Interviewer: The target is the putative transcriptional regulator YdeE from Salirhabdus euzebyi.

Target sequence: MNPVFKKIEEKKLVGYRVICDGDEYAQEIPKAVQTLTNRVDDIKNIIYPVKQLGVFKSGETSEKDDGYWVAFEVSEYTDVPVDMVTLTVEKQQYAVYDYSGPARNIFIEYEKIHKSIEQSGYIRVRNKWTLEIYSTWGDPDQINVQLCDPIKGKINKKAEVN

Starting binder: SRIKRILKFLKKILKRFGKDFDDIEDLEDFIEDKFDKNGDAERTREALENGSNAEAARVMAVVITAVTGVILSAQFLSILYKMLERLRDEEED

Designer: All structures and binding effects here are computed estimates, untested by experiment.

Interviewer: The first round is Phe9→Leu + Leu72→Met. Binder Phe9, in helix 1, rests against target Gly22 and Asp23, while loop residue Leu72 grazes target Pro140. True or false: the variant and the starting design are predicted to bind about equally?

Designer: True. Leu9 only brushes target Asp23, and Met72 skims Ala103 and Pro140. Such light contacts probably contribute little. The starting design remains our template, the best so far.

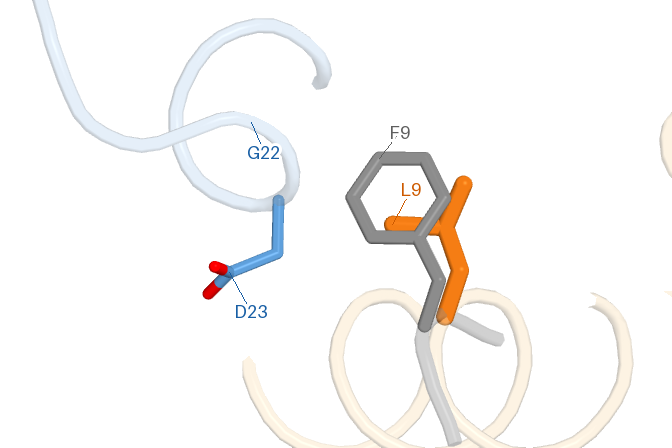
Phe9→Leu beside target Gly22 and Asp23, with the old side chain gray, the new one orange and target residues blue. Dashes in these pictures mark polar contacts in a single prediction; the discussion ignores those that don't recur across predictions.

Interviewer: Binder Arg58, in helix 4, leans on target Phe107. Would Arg58→Met be expected to raise or lower binding?

Designer: Neither, most likely, so the template stays. Met58 keeps that contact and also reaches target Ile108. A long aliphatic stretch seems sufficient here, charged or not.

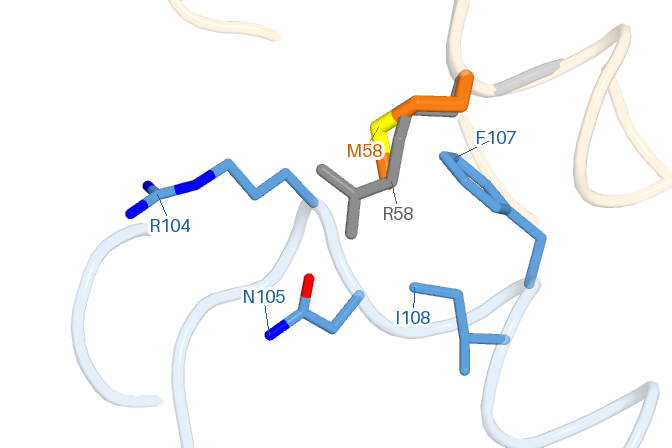
Arg58→Met with target Arg104, Asn105, Phe107 and Ile108.

Interviewer: In binder helix 5, Ala74 sits against target Ala103 and Tyr134, and Leu80 grazes Phe107. Would Ala74→Ser + Leu80→Phe make predicted binding worse or better?

Designer: Worse, so both are dropped. Ser74 adds a hydrogen bond to target Tyr134 and Phe80 meets Phe107 more fully, but binder Gln75 loses target Val33. Burying a hydroxyl or fitting in a ring may cost more than it returns.

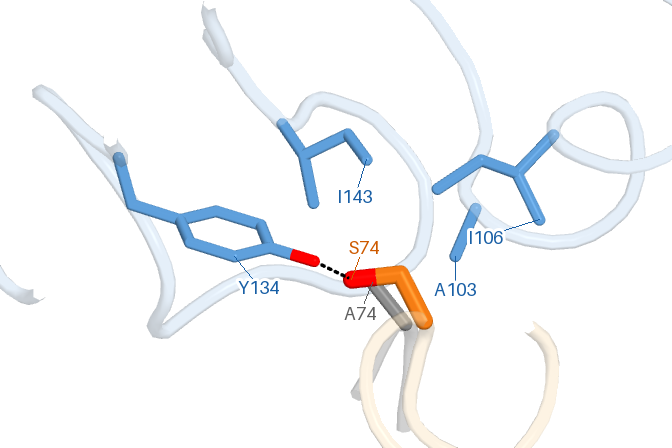
Ala74→Ser with target Ala103, Ile106, Tyr134 and Ile143.

Interviewer: Should I prioritize Lys12→Gln + Tyr81→Trp? Binder Lys12 touches target Asp23. Tyr81, in helix 5, lies against target Phe107, Tyr110 and His114, hydrogen bonding to the histidine.

Designer: No, predicted binding falls sharply. Both new residues keep the same neighbors, but the bond to His114 disappears. Losing the tyrosine hydroxyl is a plausible cause, though removing a positive charge beside Asp23 could also matter.

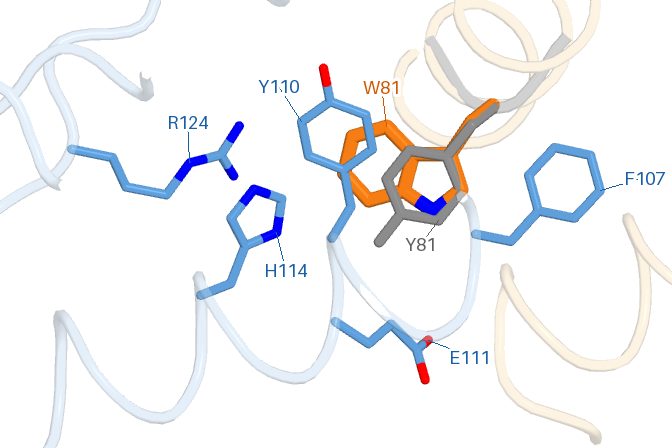
Tyr81→Trp with target Phe107, Tyr110, Glu111, His114 and Arg124.

Interviewer: Binder Ile13, in helix 1, contacts target Asp23, and Glu85, in helix 5, forms salt bridges with target Arg124 and Arg126. Is the Ile13→Asn + Glu85→His version a better binder in the predictions?

Designer: No, a far poorer one, with no reliable placement on the target. Histidine cannot supply the negative charge those arginines probably favor, but Asn13 may share the blame.

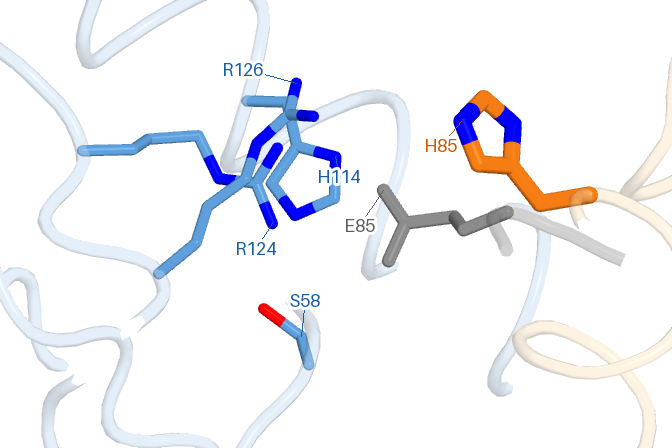
Glu85→His with target Ser58, His114, Arg124 and Arg126.

Interviewer: Binder Ala54, in helix 4, nestles against target Phe107 and Glu111. What does Ala54→Tyr do to the predicted strength of the complex?

Designer: It weakens it greatly, so alanine stays. Tyr54 touches the same residues, but binder Ser52 loses its hydrogen bond to Glu111. The ring probably needs more room than this close approach allows.

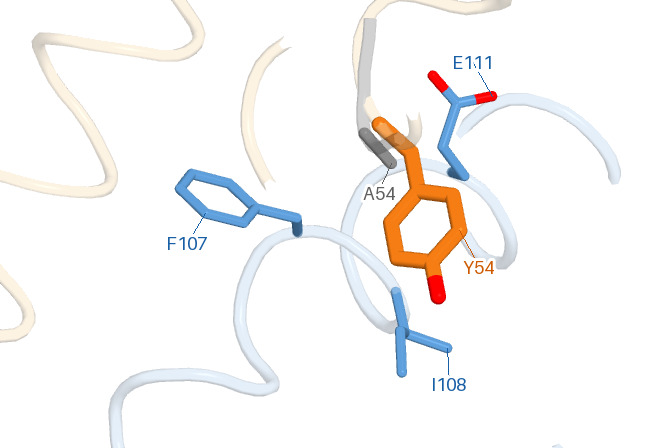
Ala54→Tyr with target Phe107, Ile108 and Glu111.

Interviewer: Next is Phe9→Leu + Met83→Gln. Binder Phe9 touches target Gly22 and Asp23, while Met83, in helix 5, touches Gly22 and Tyr25. True or false: variant and template are predicted to bind about equally?

Designer: False; the variant is predicted to bind better and becomes the template. Leu9 makes only glancing contact, while Gln83 hydrogen bonds to the backbone of target Gly22. An amide can satisfy a backbone group that methionine merely covers. Since Phe9→Leu appeared in a neutral pair earlier, Gln83 is the likelier contributor, though it is not tested alone.

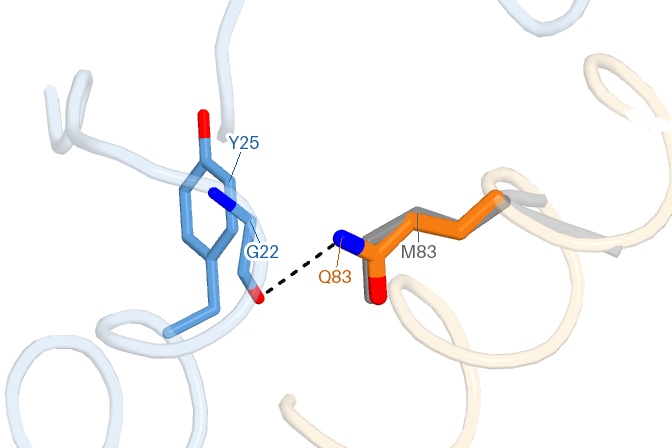
Met83→Gln with target Gly22 and Tyr25.

Interviewer: Would Lys12→Arg + Phe76→Trp be expected to raise or lower binding? Binder Lys12 meets target Asp23, and Phe76, in helix 5, rests on target Tyr25 and Ala26.

Designer: Lower it, most likely, so neither is kept. Arg12 gains a salt bridge with Asp23, and Trp76 retains the old contacts. The larger ring might fit awkwardly, but the contacts don't explain the decline.

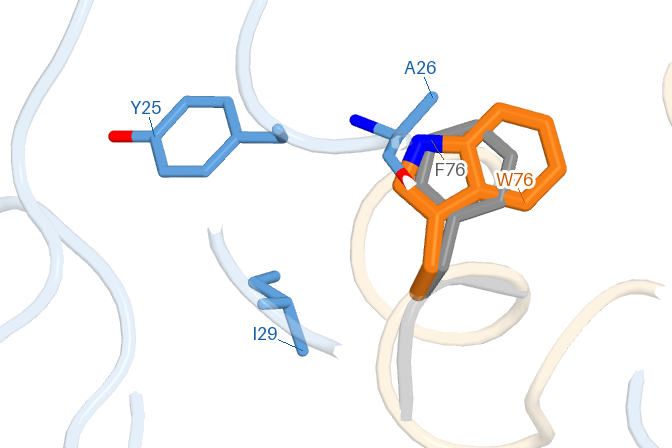
Phe76→Trp with target Tyr25, Ala26 and Ile29.

Interviewer: On this template, binder Ala54 still adjoins target Phe107 and Glu111. Would Ala54→Tyr now make predicted binding worse or better?

Designer: Much worse again. Tyr54 additionally reaches target Ile108, yet the bond between binder Ser52 and target Glu111 breaks once more. The repeat supports the idea that this spot needs a small side chain.

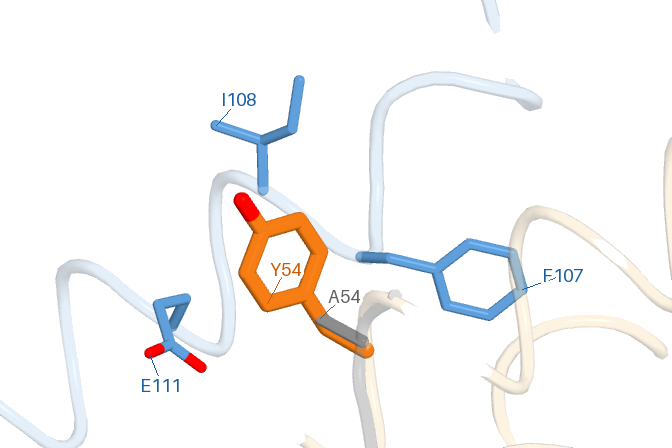
Ala54→Tyr with target Phe107, Ile108 and Glu111.

Interviewer: Should I prioritize Ala57→Leu + Gln75→Lys? Binder Ala57, in helix 4, touches target Phe107. Gln75 lies among target Val33, Tyr68 and Tyr134 and hydrogen bonds to Gln52.

Designer: No, predicted binding drops steeply, and the modeled arrangement is too uncertain to read contacts from. Leucine may crowd Phe107, lysine may bury a charge among largely nonpolar groups, or both.

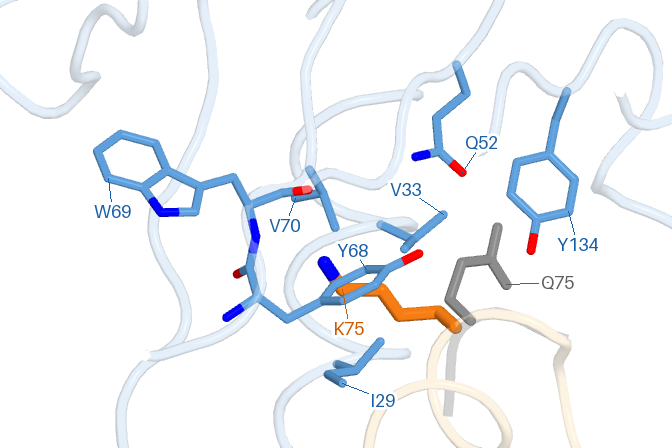
Gln75→Lys, overlaid on the template's pose, with target Ile29, Val33, Gln52, Tyr68 and Tyr134.

Interviewer: Binder Gln75 occupies that same pocket, and nearby Ser78 hydrogen bonds to target Glu132. Is Gln75→Arg + Ser78→Asp predicted to outdo the template?

Designer: No, it fares far worse, and this complex also lacks a trustworthy geometry. Arginine would bring bulk and charge into the pocket, while aspartate would face the like charge of Glu132. Either could be responsible.

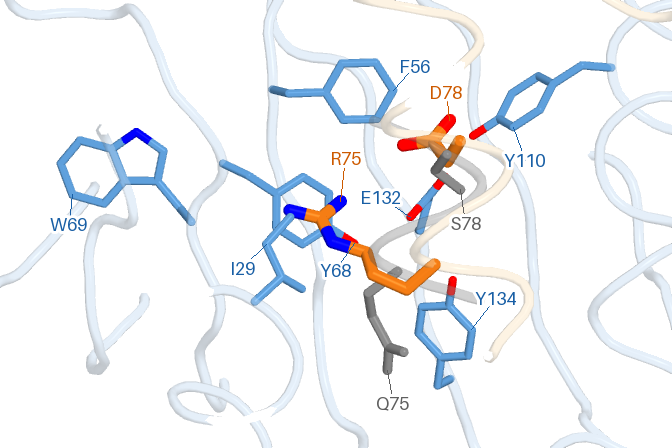
Gln75→Arg + Ser78→Asp, overlaid on the template's pose, with target Ile29, Phe56, Tyr68, Tyr110, Glu132 and Tyr134.

Interviewer: Binder Ile79, in helix 5, contacts target Tyr25, Ile29 and Tyr68. What does Ile79→Asn do to the modeled complex?

Designer: It is predicted to strengthen it, making this the new template. Asn79 keeps Tyr25 and Ile29 but leaves Tyr68. Binder Arg86 regains a hydrogen bond to the backbone of target Ser58, and binder Lys82 meets Ser58 while losing its salt bridge with target Asp66. Asparagine shows no hydrogen bond of its own to the target, so perhaps shedding the branched side chain lets the helix settle better.

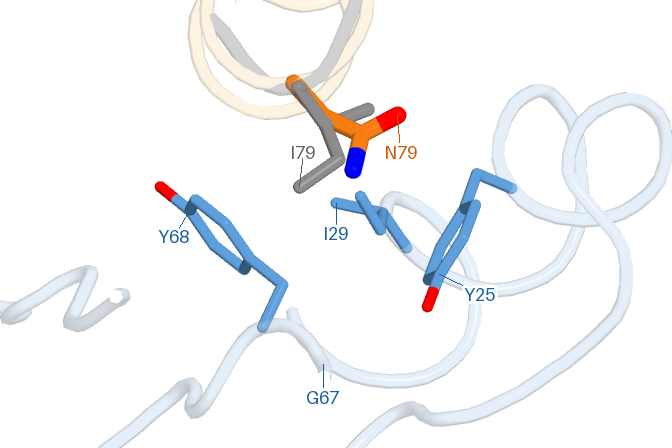
Ile79→Asn with target Tyr25, Ile29, Gly67 and Tyr68.

Interviewer: Consider Lys12→Arg + Ala74→Leu. Binder Lys12 touches target Asp23, and Ala74 now sits against target Ala103, Tyr134 and Ile143. True or false: predicted binding stays about equal?

Designer: False; it is far worse, and the template stands. Arg12 again forms a salt bridge with Asp23, and Leu74 keeps alanine's neighbors. Leucine may overfill the space, which would fit the earlier decline with serine there. However, both variants carrying Arg12 also lose ground, so it cannot be cleared.

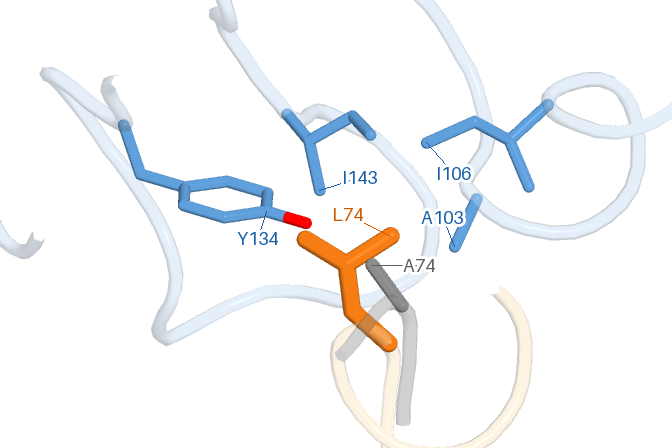
Ala74→Leu with target Ala103, Ile106, Tyr134 and Ile143.

Interviewer: Binder Glu85 pairs with target Arg124 and Arg126. Arg86 forms a salt bridge with target Asp66 and hydrogen bonds to the backbone of Lys57, Ser58 and Gly59. Would Glu85→Asp + Arg86→Gly be expected to raise or lower binding?

Designer: Lower it greatly, so both are discarded. Asp85 keeps the salt bridges and adds a hydrogen bond to Ser58, but Gly86 merely grazes Gly59. Binder residues 9, 12 and 13 also slip off target Asp23. Losing the arginine's network seems the likeliest cause, and glycine may loosen the helix too.

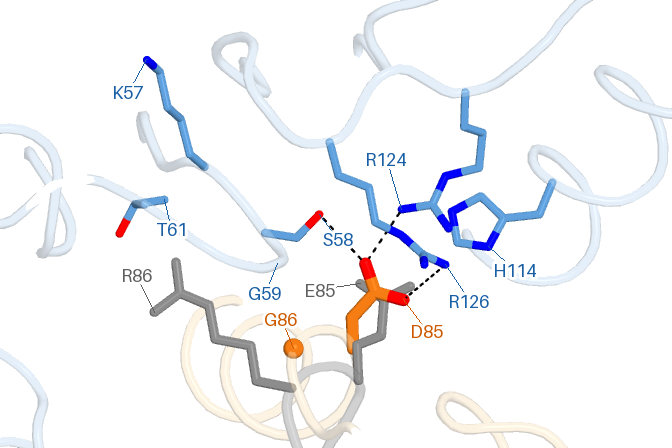
Glu85→Asp + Arg86→Gly with target Lys57, Ser58, Gly59, Thr61, His114, Arg124 and Arg126.

Interviewer: Binder Gln75 still touches target Val33, Tyr68 and Tyr134 and bonds to Gln52. Would Gln75→Asn make predicted binding worse or better?

Designer: Far worse. Asn75 keeps those contacts and even adds a hydrogen bond to Tyr68, but binder Gln83 loses its bond to target Gly22, and binder Leu9 leaves Asp23. The shorter side chain may pull the helix out of position. Together with the lysine and arginine variants, this suggests the pocket favors a neutral amide of glutamine's length.

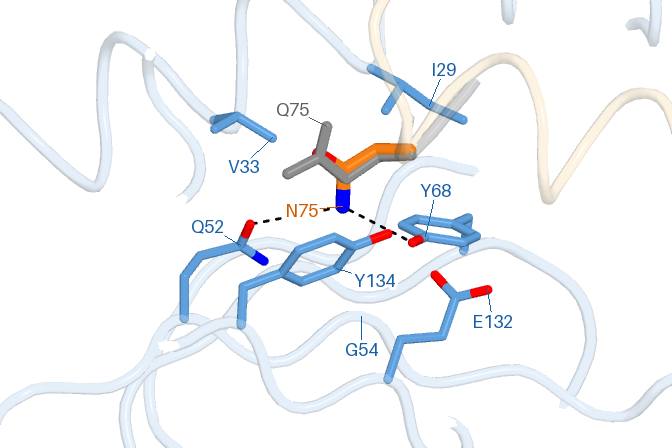
Gln75→Asn with target Ile29, Val33, Gln52, Gly54, Tyr68, Glu132 and Tyr134.

Interviewer: Which design is best overall?

Designer: The one carrying Phe9→Leu + Met83→Gln + Ile79→Asn. It is predicted to bind far better than the starting design, with a confidently modeled interface.

Final binder: SRIKRILKLLKKILKRFGKDFDDIEDLEDFIEDKFDKNGDAERTREALENGSNAEAARVMAVVITAVTGVILSAQFLSNLYKQLERLRDEEED

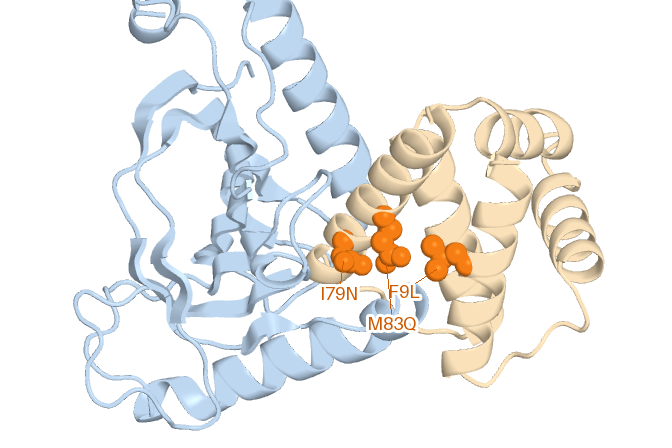
The final complex, with the target pale blue, the binder pale orange and the side chains that differ from the start as orange spheres.

Interviewer: What does this target want from a binder?

Designer: The predictions favor an interface carried by binder helix 5, flanked by helix 1 near target Asp23 and helix 4 over target Phe107. The clearest preferences, from single mutations, are for binder Gln75 in the pocket by target Gln52, Asn79 rather than isoleucine beside target Tyr25, and a small Ala54 against target Phe107.

Paired mutations suggest, less firmly, keeping binder Ala57 and Ala74 small, Phe76 and Tyr81 as the aromatics, and Ser78 neutral beside target Glu132. They also favor Gln83 for the target's Gly22 backbone, Glu85 facing target Arg124 and Arg126, and Arg86 for target Asp66 and the Lys57 to Gly59 loop. Binder positions 9, 58 and 72 appear more tolerant.

Avoid bulk where the binder approaches closely, a charged or shortened side chain at 75, and removal of the charges at 85 and 86. An extra hydrogen bond or salt bridge alone is no assurance of better predicted binding.